Minibinder design against a Lachnospiraceae DUF3969 family protein

A leucine near the end of a helix, with a second leucine beside it and a run of acidic residues just before it, marks this site on a DUF3969 family protein from Lachnospiraceae. The binder is a helical miniprotein of 65 residues. All structures and binding outcomes here are computed predictions, with no measurements behind them.

Target sequence: MKIENICFKTNEVDTKILLINIIGVLVAIKEKKMSIEEAEKFIFSPYFIQKVKESCDEEQLIDILERGCEIEDIESLLPDRLEYNVQILIDKTLNLLGLLEKKEEDFWI

Starting binder: SWDQPPEEAAQEMIDSFGGDRAALLAYVQELHRRVKEKRAAKGRPSMFLDWNLEVTDIILSALGQ

This is the structural model for those sequences.
Amino acid sequence: MKIENICFKTNEVDTKILLINIIGVLVAIKEKKMSIEEAEKFIFSPYFIQKVKESCDEEQLIDILERGCEIEDIESLLPDRLEYNVQILIDKTLNLLGLLEKKEEDFWI
Amino acid sequence: SWDQPPEEAAQEMIDSFGGDRAALLAYVQELHRRVKEKRAAKGRPSMFLDWNLEVTDIILSALGQ
Repeated sequence: MKIENICFKTNEVDTKILLINIIGVLVAIKEKKMSIEEAEKFIFSPYFIQKVKESCDEEQLIDILERGCEIEDIESLLPDRLEYNVQILIDKTLNLLGLLEKKEEDFWI
Repeated sequence: SWDQPPEEAAQEMIDSFGGDRAALLAYVQELHRRVKEKRAAKGRPSMFLDWNLEVTDIILSALGQ
């Protein structure tokens, strides 16, 4: 299933649902339950970032997605820093999630 | 940003080699080469790769390279 089918409602990104998915992917990478290649095919792609930009001006969200696309570079060049940098990105994503207004509707209805 | 300023990161890397100038130079030259190679192949902007080029350039300059 493509991430835009999960995180878009009537062609507009649901930022809270997207952030929850990003957190899940980052934790799965950290815990070695999802490969970086799989994460890139799912959510950390230039294609998906462009789709998000079309309906969302949240600079922090776009920055998080762009940094997610750099995780492979960290693994290949500075593997000893991979876990640290993934944790920083988790922390940034959680902080942004906490700053958003509460969603008044159920996620799946 | 959660990224360090490149000058601060460069100093930390210098310090981590404990004054072993030859080991530092060898490590940084190889890292710089690999970052340039990966950046050339990437085909899109990368803040991480640009940051690493700046960090390694600072160190190489400090070593007289």

Each step makes substitutions in the reference, the best design so far, and carries them forward only where stated. Pro46 and all residues numbered 63 or higher belong to the target; the others named in the text belong to the binder.

Step 1, Q4E+P45E, changes two loop residues with no steady target contact. The variant is predicted to bind about as well as the reference. Neither glutamate finds a partner, which probably explains why the extra charge matters little.

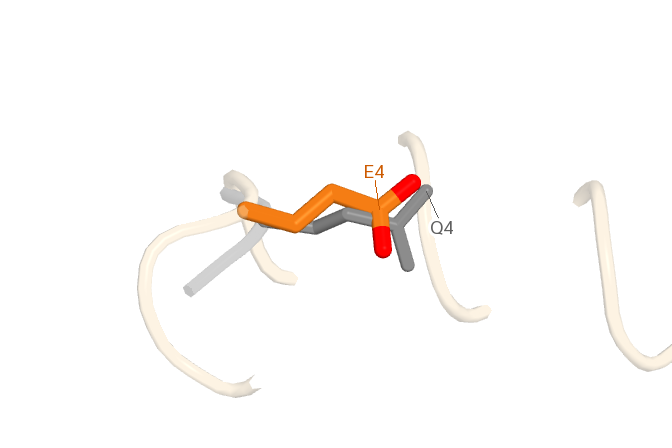
Q4E, with no target residue near enough to draw; close-ups show the old side chain in gray, the new in orange and target residues in blue. Here and below, any dashes link polar atoms that lie close in one sampled model; the text counts only contacts that most of the models share.

Step 2 is S1D+K38R+R44Y+L49F. Ser1 has no steady contact, loop residue Arg44 rests on Pro46, and Leu49 in helix 3 touches Asp73. Lys38 in helix 2 forms salt bridges with Glu72 and Asp73, hydrogen-bonds to Ser76 and lies against Leu77. The predicted advantage goes to the reference. Arg38 loses Glu72, but Lys42 picks it up, Phe49 reaches Leu77 and the Asp1 backbone bonds to Asn85, so the contacts do not explain the decline.

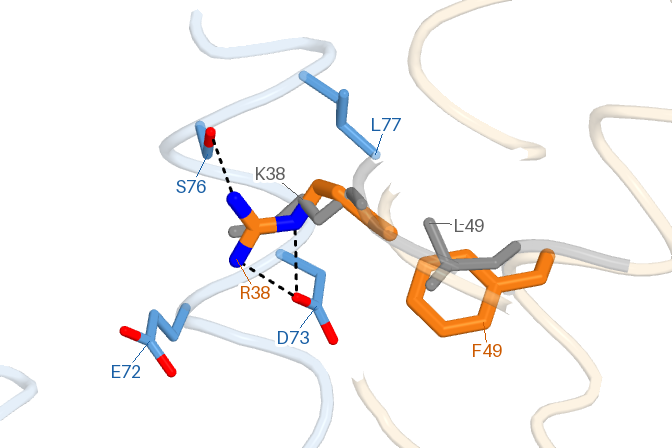
K38R and L49F with target Glu72, Asp73, Ser76 and Leu77.

Step 3 is L31M+R34S+V35W+L49V. Along helix 2, Leu31 touches Leu78, Arg34 and Val35 touch Leu77, and Arg34 also bonds to the Ser76 backbone; Leu49 meets Asp73. With these substitutions, the reference is expected to be by far the better binder. The variant cannot be placed reliably on the target. Resizing several side chains around the leucine pair may spoil the fit.

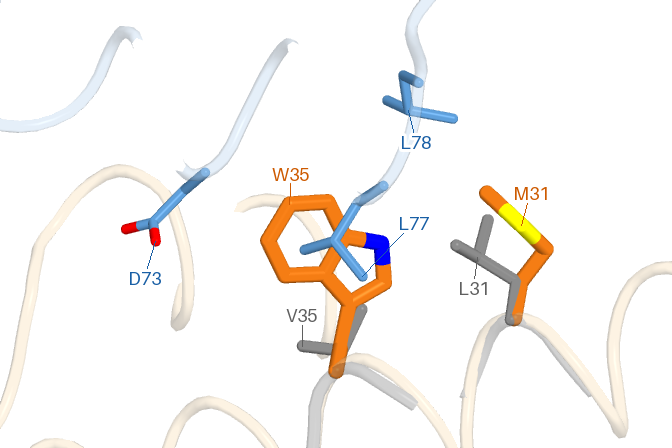
V35W and L31M laid onto the earlier pose, with target Asp73, Leu77 and Leu78.

Step 4 is D3E+L31F+K38L+R44K. Asp3 in the N-terminal loop pairs with Arg67, Leu31 meets Leu78, Lys38 bridges Glu72 and Asp73, and Arg44 touches Pro46. Judged against the reference, predicted binding is diminished. Glu3 switches to Lys92, Phe31 touches both leucines and Lys44 leaves Pro46. Leu38 cannot form salt bridges, a likely cost beside acidic residues, and Ser46 loses its bond to Glu70.

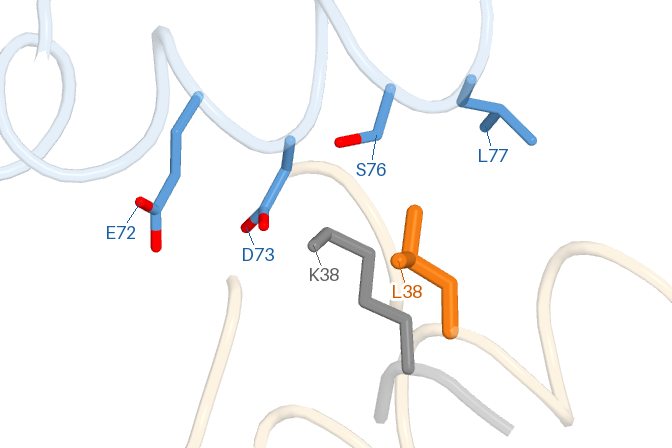
K38L with target Glu72, Asp73, Ser76 and Leu77.

Step 5, A9F+H32N, alters residues in helices 1 and 2 that lack steady target contacts. Predicted affinity comes out far ahead, and the variant becomes the reference. Phe9 lies against Leu78 and Arg81, while Gln4 and Glu12 gain polar contacts with Arg81. An aromatic ring suits both a leucine and an arginine's flat face, so recruiting helix 1 may help, although Asn32, still out of contact, could contribute through the fold.

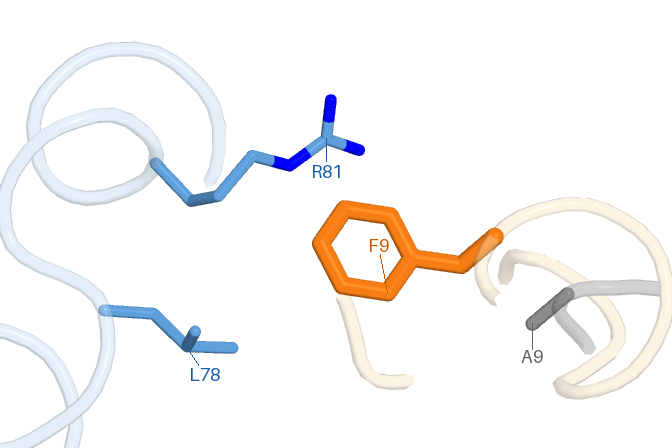
A9F with target Leu78 and Arg81.

Step 6 is R34I+N52F. Arg34 bonds to Ser76 and lies along Leu77, while Asn52 in helix 3 only grazes the leucines. The variant is predicted to bind worse. Phe52 reaches Leu78, but Ile34 scarcely meets Leu77, Leu31 loses it and Asp3 loses its salt bridges. The ring may be too bulky to seat without disturbing the interface.

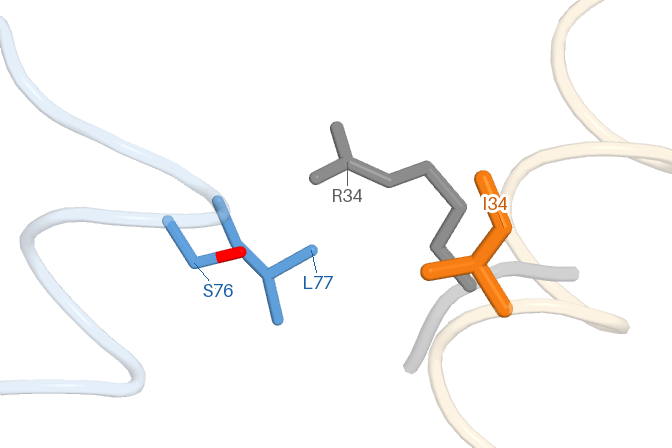
R34I with target Ser76 and Leu77.

Step 7, F9L+L49T, replaces the ring on Leu78 and Arg81 and the leucine against Asp73. The reference has the advantage in modelled binding. Leu9 retains only Arg81, and Thr49 makes just glancing contacts. Reduced nonpolar coverage is a plausible cause, though it cannot be assigned to either position.

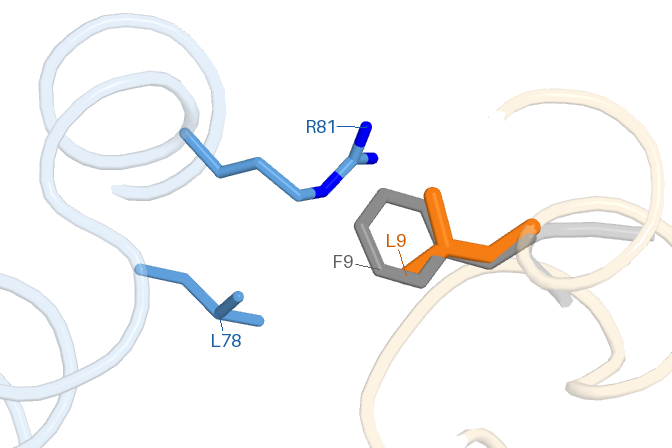
F9L with target Leu78 and Arg81.

Step 8 is S1P+W2Y+F48L+N52L. Ser1 and Asn52 make marginal contacts, while Trp2 touches Arg67, Ile74 and Asn85 and bonds to Glu70. Phe48, early in helix 3, spans Glu70, Asp73, Ile74 and both leucines. The variant is expected to roughly match the reference. Pro1 meets Asn85 and Tyr2 keeps the Glu70 bond. Leu48 gives up both leucines as Leu52 takes them on, so loss and gain may cancel.

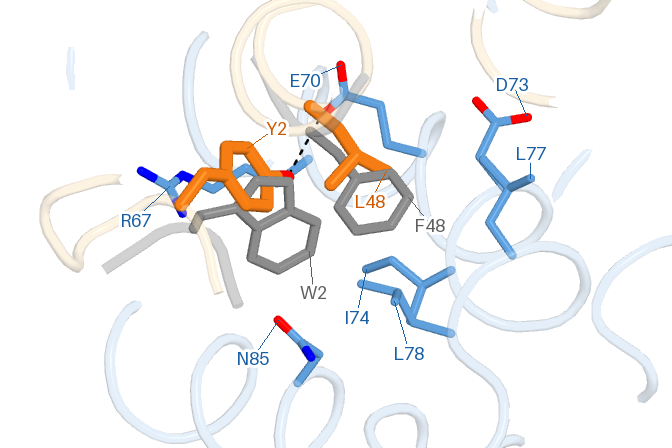
F48L and W2Y with target Arg67, Glu70, Asp73, Ile74, Leu77 and Leu78.

Step 9 is W2Y+M13I+R34Q+N52L. Trp2 sits by Arg67 and Glu70, Arg34 holds Ser76 and Leu77, and Met13 in helix 1 and Asn52 each brush Leu78. The set confers improved predicted binding and becomes the reference. Tyr2 bonds to Glu70, Gln34 keeps only Leu77, and Ile13 has no steady contact. Leu52 covers both leucines, this time with Phe48 retained, which may account for the gain.

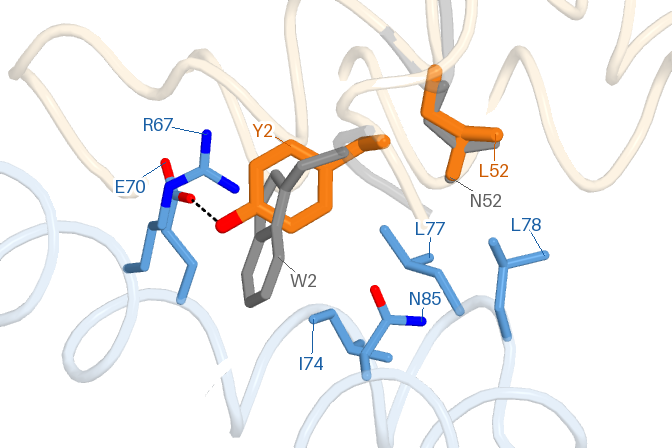
W2Y and N52L with target Arg67, Glu70, Leu77 and Leu78.

Step 10 is S1E+Y2I+R44I+L52E. The old residues touch, in order, Tyr84, the Arg67 and Glu70 pair, Pro46, and the two leucines. Computed affinity falls far behind. Ile44 adds Glu66 and Cys69, but Ile2 cannot bond to Glu70, Asp3 loses its salt bridges and Glu52 hardly reaches the leucines. A weakened loop and a charge facing a nonpolar patch probably both hurt.

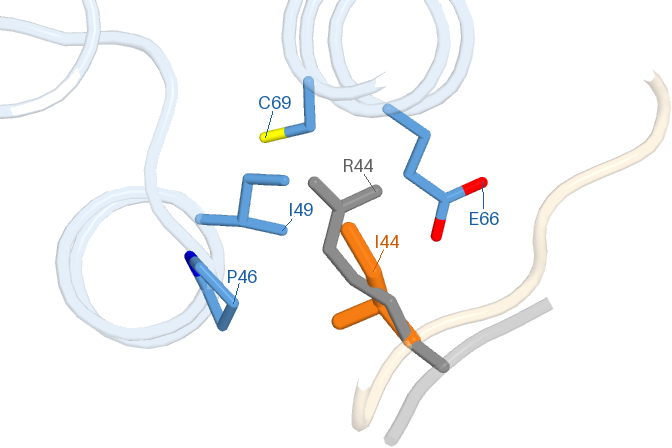
R44I, with the old binder laid onto the new pose, beside target Pro46, Glu66 and Cys69.

Step 11, A22E+Q34R, changes a helix 2 alanine with no steady contact and the glutamine on Leu77. The variant plausibly binds about the same, by prediction. Glu22 finds no partner and Arg34 restores the hydrogen bonds to Ser76, suggesting that those bonds add little.

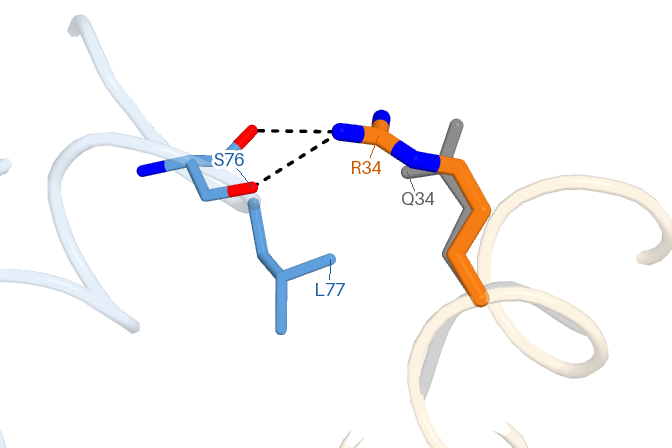
Q34R with target Ser76 and Leu77.

Step 12 is S1M+E12K+R44Y+F48L. Ser1 touches Tyr84, Glu12 pairs with Arg81, Arg44 meets Pro46, and Phe48 spans Glu70, Asp73, Ile74 and Leu78. The predicted comparison favors the reference. Met1 gains Leu78, Arg81 and Asn85, and Tyr44 keeps Pro46. The likely costs are the salt bridge lost on reversing the charge at 12 and the failure of Leu48 to reach Asp73 and Leu78.

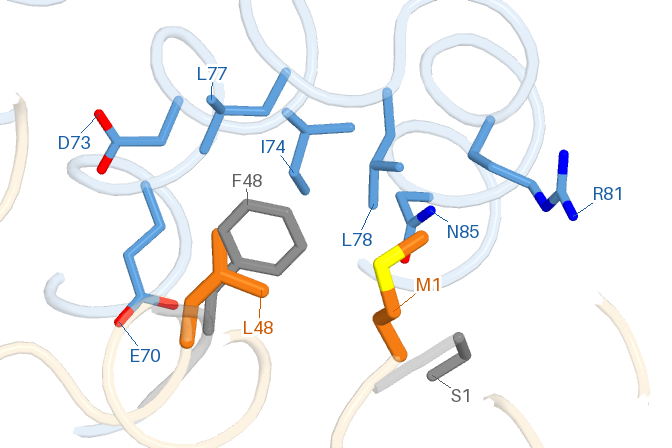
F48L and S1M with target Glu70, Asp73, Ile74, Leu78, Arg81 and Asn85.

Step 13 is D3H+F9Y+L31D+F48E. Asp3 bridges Arg67 and Lys92, Phe9 meets Leu78 and Arg81, Leu31 touches Leu77, and Phe48 covers the surface around Ile74. The reference is expected to remain much the stronger binder. No dependable binding pose emerges. Carboxylates at 31 and 48 would be costly to bury, and Glu48 would probably be repelled by Glu70 and Asp73.

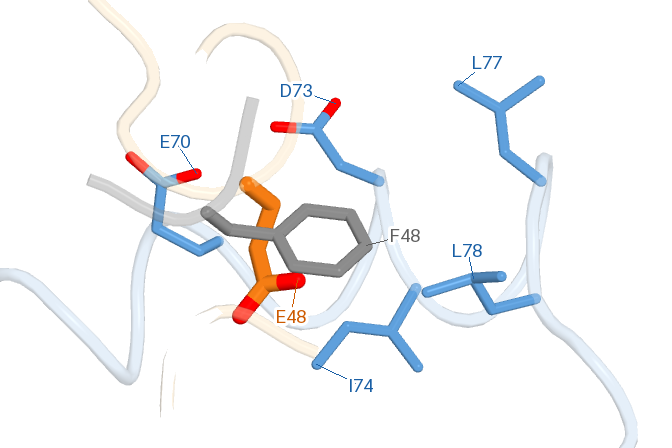
F48E with target Glu70, Asp73, Ile74, Leu77 and Leu78.

Step 14, S1G+F48H, replaces the serine on Tyr84 and the phenylalanine stretching from Glu70 to Leu78. Modelled binding is greatly diminished. Gly1 only skims Asn85. His48 keeps the backbone bond to Glu70 but loses Asp73 and Leu78, and Tyr2 loses its Glu70 bond. A smaller, polar ring seems a poor cover for this surface.

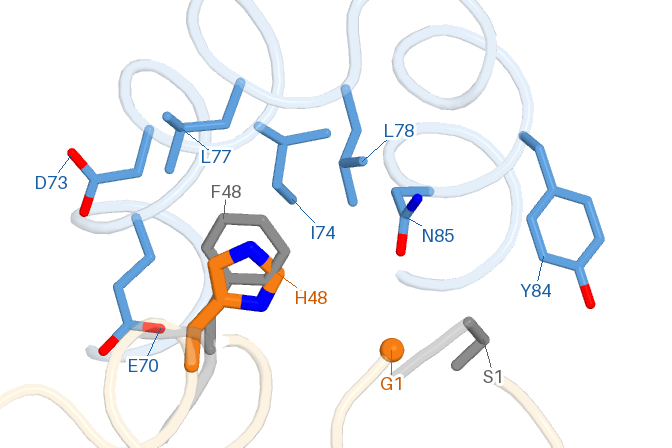
F48H and S1G with target Glu70, Ile74, Leu78, Tyr84 and Asn85.

Step 15, R39I+R44Y, changes a helix 2 arginine without steady contacts and the loop arginine on Pro46. Predicted affinity comes out about even. Ile39 stays out of contact and Tyr44 rests on Pro46, so that contact apparently needs no charge.

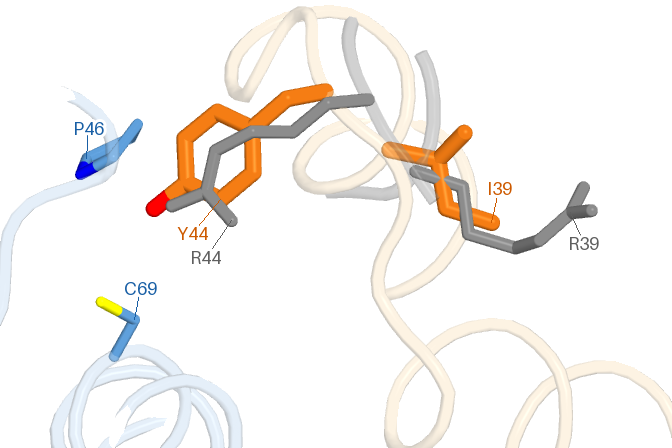
R44Y and R39I with target Pro46 and Cys69.

Step 16, Y2D+F48H, replaces two aromatics that both meet Glu70, with Tyr2 also touching Arg67 and Phe48 reaching Leu78. The variant is predicted to bind far worse. Asp2 puts a negative charge beside Glu70, and His48 again misses Leu78. Repulsion and poorer packing likely combine.

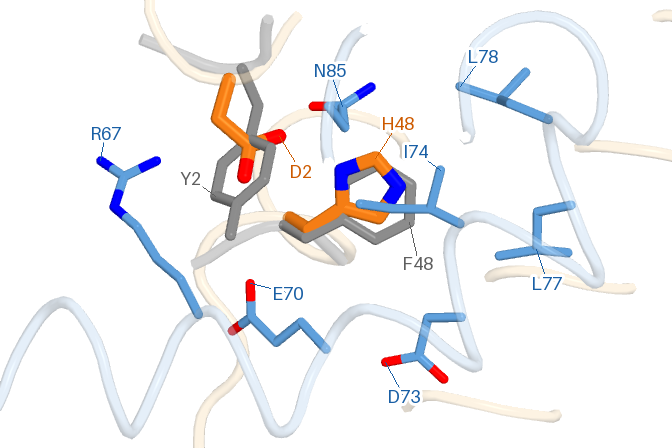
F48H and Y2D with target Arg67, Glu70, Asp73, Ile74 and Leu78.

Step 17, L31F+K42T, changes the leucine on Leu77 and the helix 2 lysine paired with Asp73. The reference holds a large predicted advantage. Thr42 forfeits the salt bridge, and although Phe31 keeps Leu77, Gln34 loses it. Lost charge pairing, crowding by the ring, or both could be responsible.

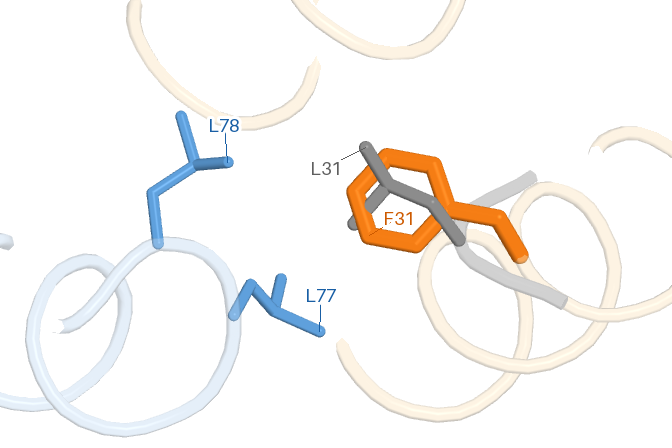
L31F with target Leu77 and Leu78.

Step 18 is D3A+L31M+S46Q+F48M. Asp3 pairs with Arg67 and Lys92, Leu31 touches Leu77, and both loop residue Ser46 and the Phe48 backbone bond to Glu70. The reference is expected to outperform the variant by a wide margin. Ala3 has no partner, Met31 only grazes the leucines, and Met48 keeps just Asp73 and Ile74. Both bonds to Glu70 disappear, so several anchors probably weaken together.

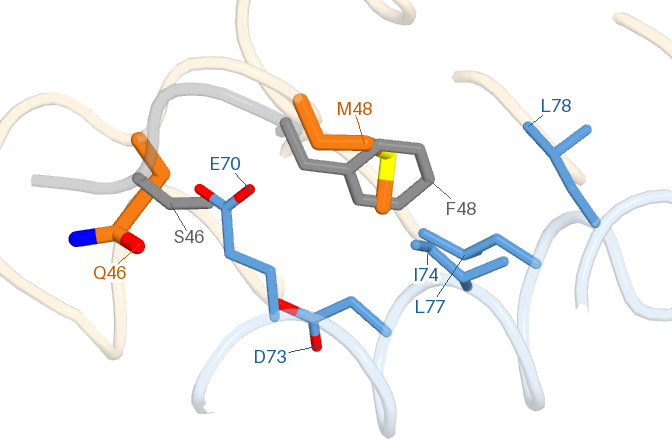
F48M and S46Q with target Glu70, Asp73, Ile74 and Leu78.

Step 19 is F9A+M47K. Phe9 lies on Leu78 and Arg81, while Met47 touches Arg67 and bonds to Glu70 through its backbone. Predicted binding is essentially unchanged. Ala9 makes only a faint contact with Arg81, but Trp51 now meets Leu78. Lys47 keeps the backbone bond and pairs with Asp63, despite sitting near the like-charged Arg67. Either these gains offset the missing ring, or Phe9 matters less here than step 5 suggests.

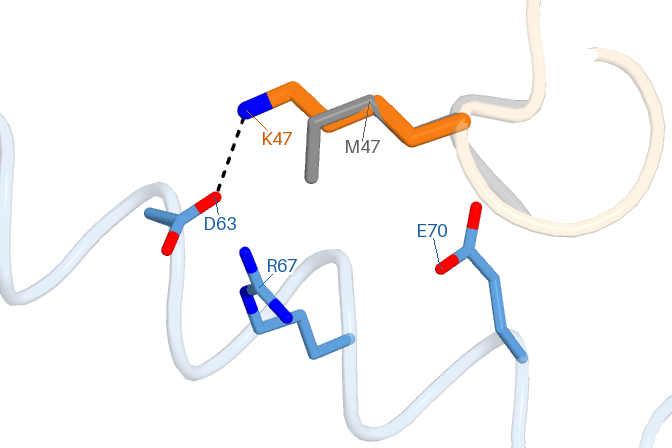
M47K with target Asp63, Arg67 and Glu70.

The best design is the step 9 variant, carrying W2Y+A9F+M13I+H32N+R34Q+N52L. It is predicted to bind far better than the starting design, and its modelled interface is confident.

Final binder: SYDQPPEEFAQEIIDSFGGDRAALLAYVQELNRQVKEKRAAKGRPSMFLDWLLEVTDIILSALGQ

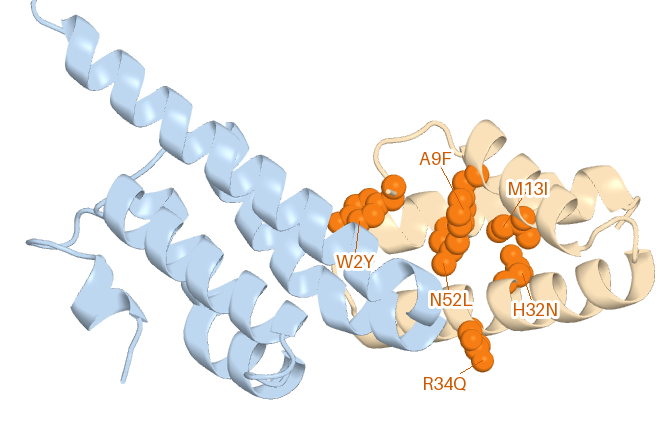
The final complex, with the target in pale blue, the binder in pale orange and side chains that differ from the start as orange spheres.

The predictions favor nonpolar cover over the target's Ile74, Leu77 and Leu78, supplied by phenylalanine at binder position 48 and leucines at 31 and 52. Phenylalanine at 9 extends that cover toward Arg81, though it appears replaceable alongside Lys47. Around this patch they favor matched charges: lysines at 38 and 42 for Glu72 and Asp73, aspartate at 3 for Arg67 and Lys92, and glutamate at 12 for Arg81. Glu70 is best met by hydrogen bonds from tyrosine or tryptophan at 2, serine at 46 and the backbone of 47 and 48. Position 34 accepts glutamine or arginine, and 44 accepts arginine or tyrosine.

Since every step combines substitutions, these preferences are inferences. The predictions disfavor acidic side chains facing the leucines or Glu70, histidine at 48, phenylalanine or methionine at 31, and removal of the salt bridges around the patch.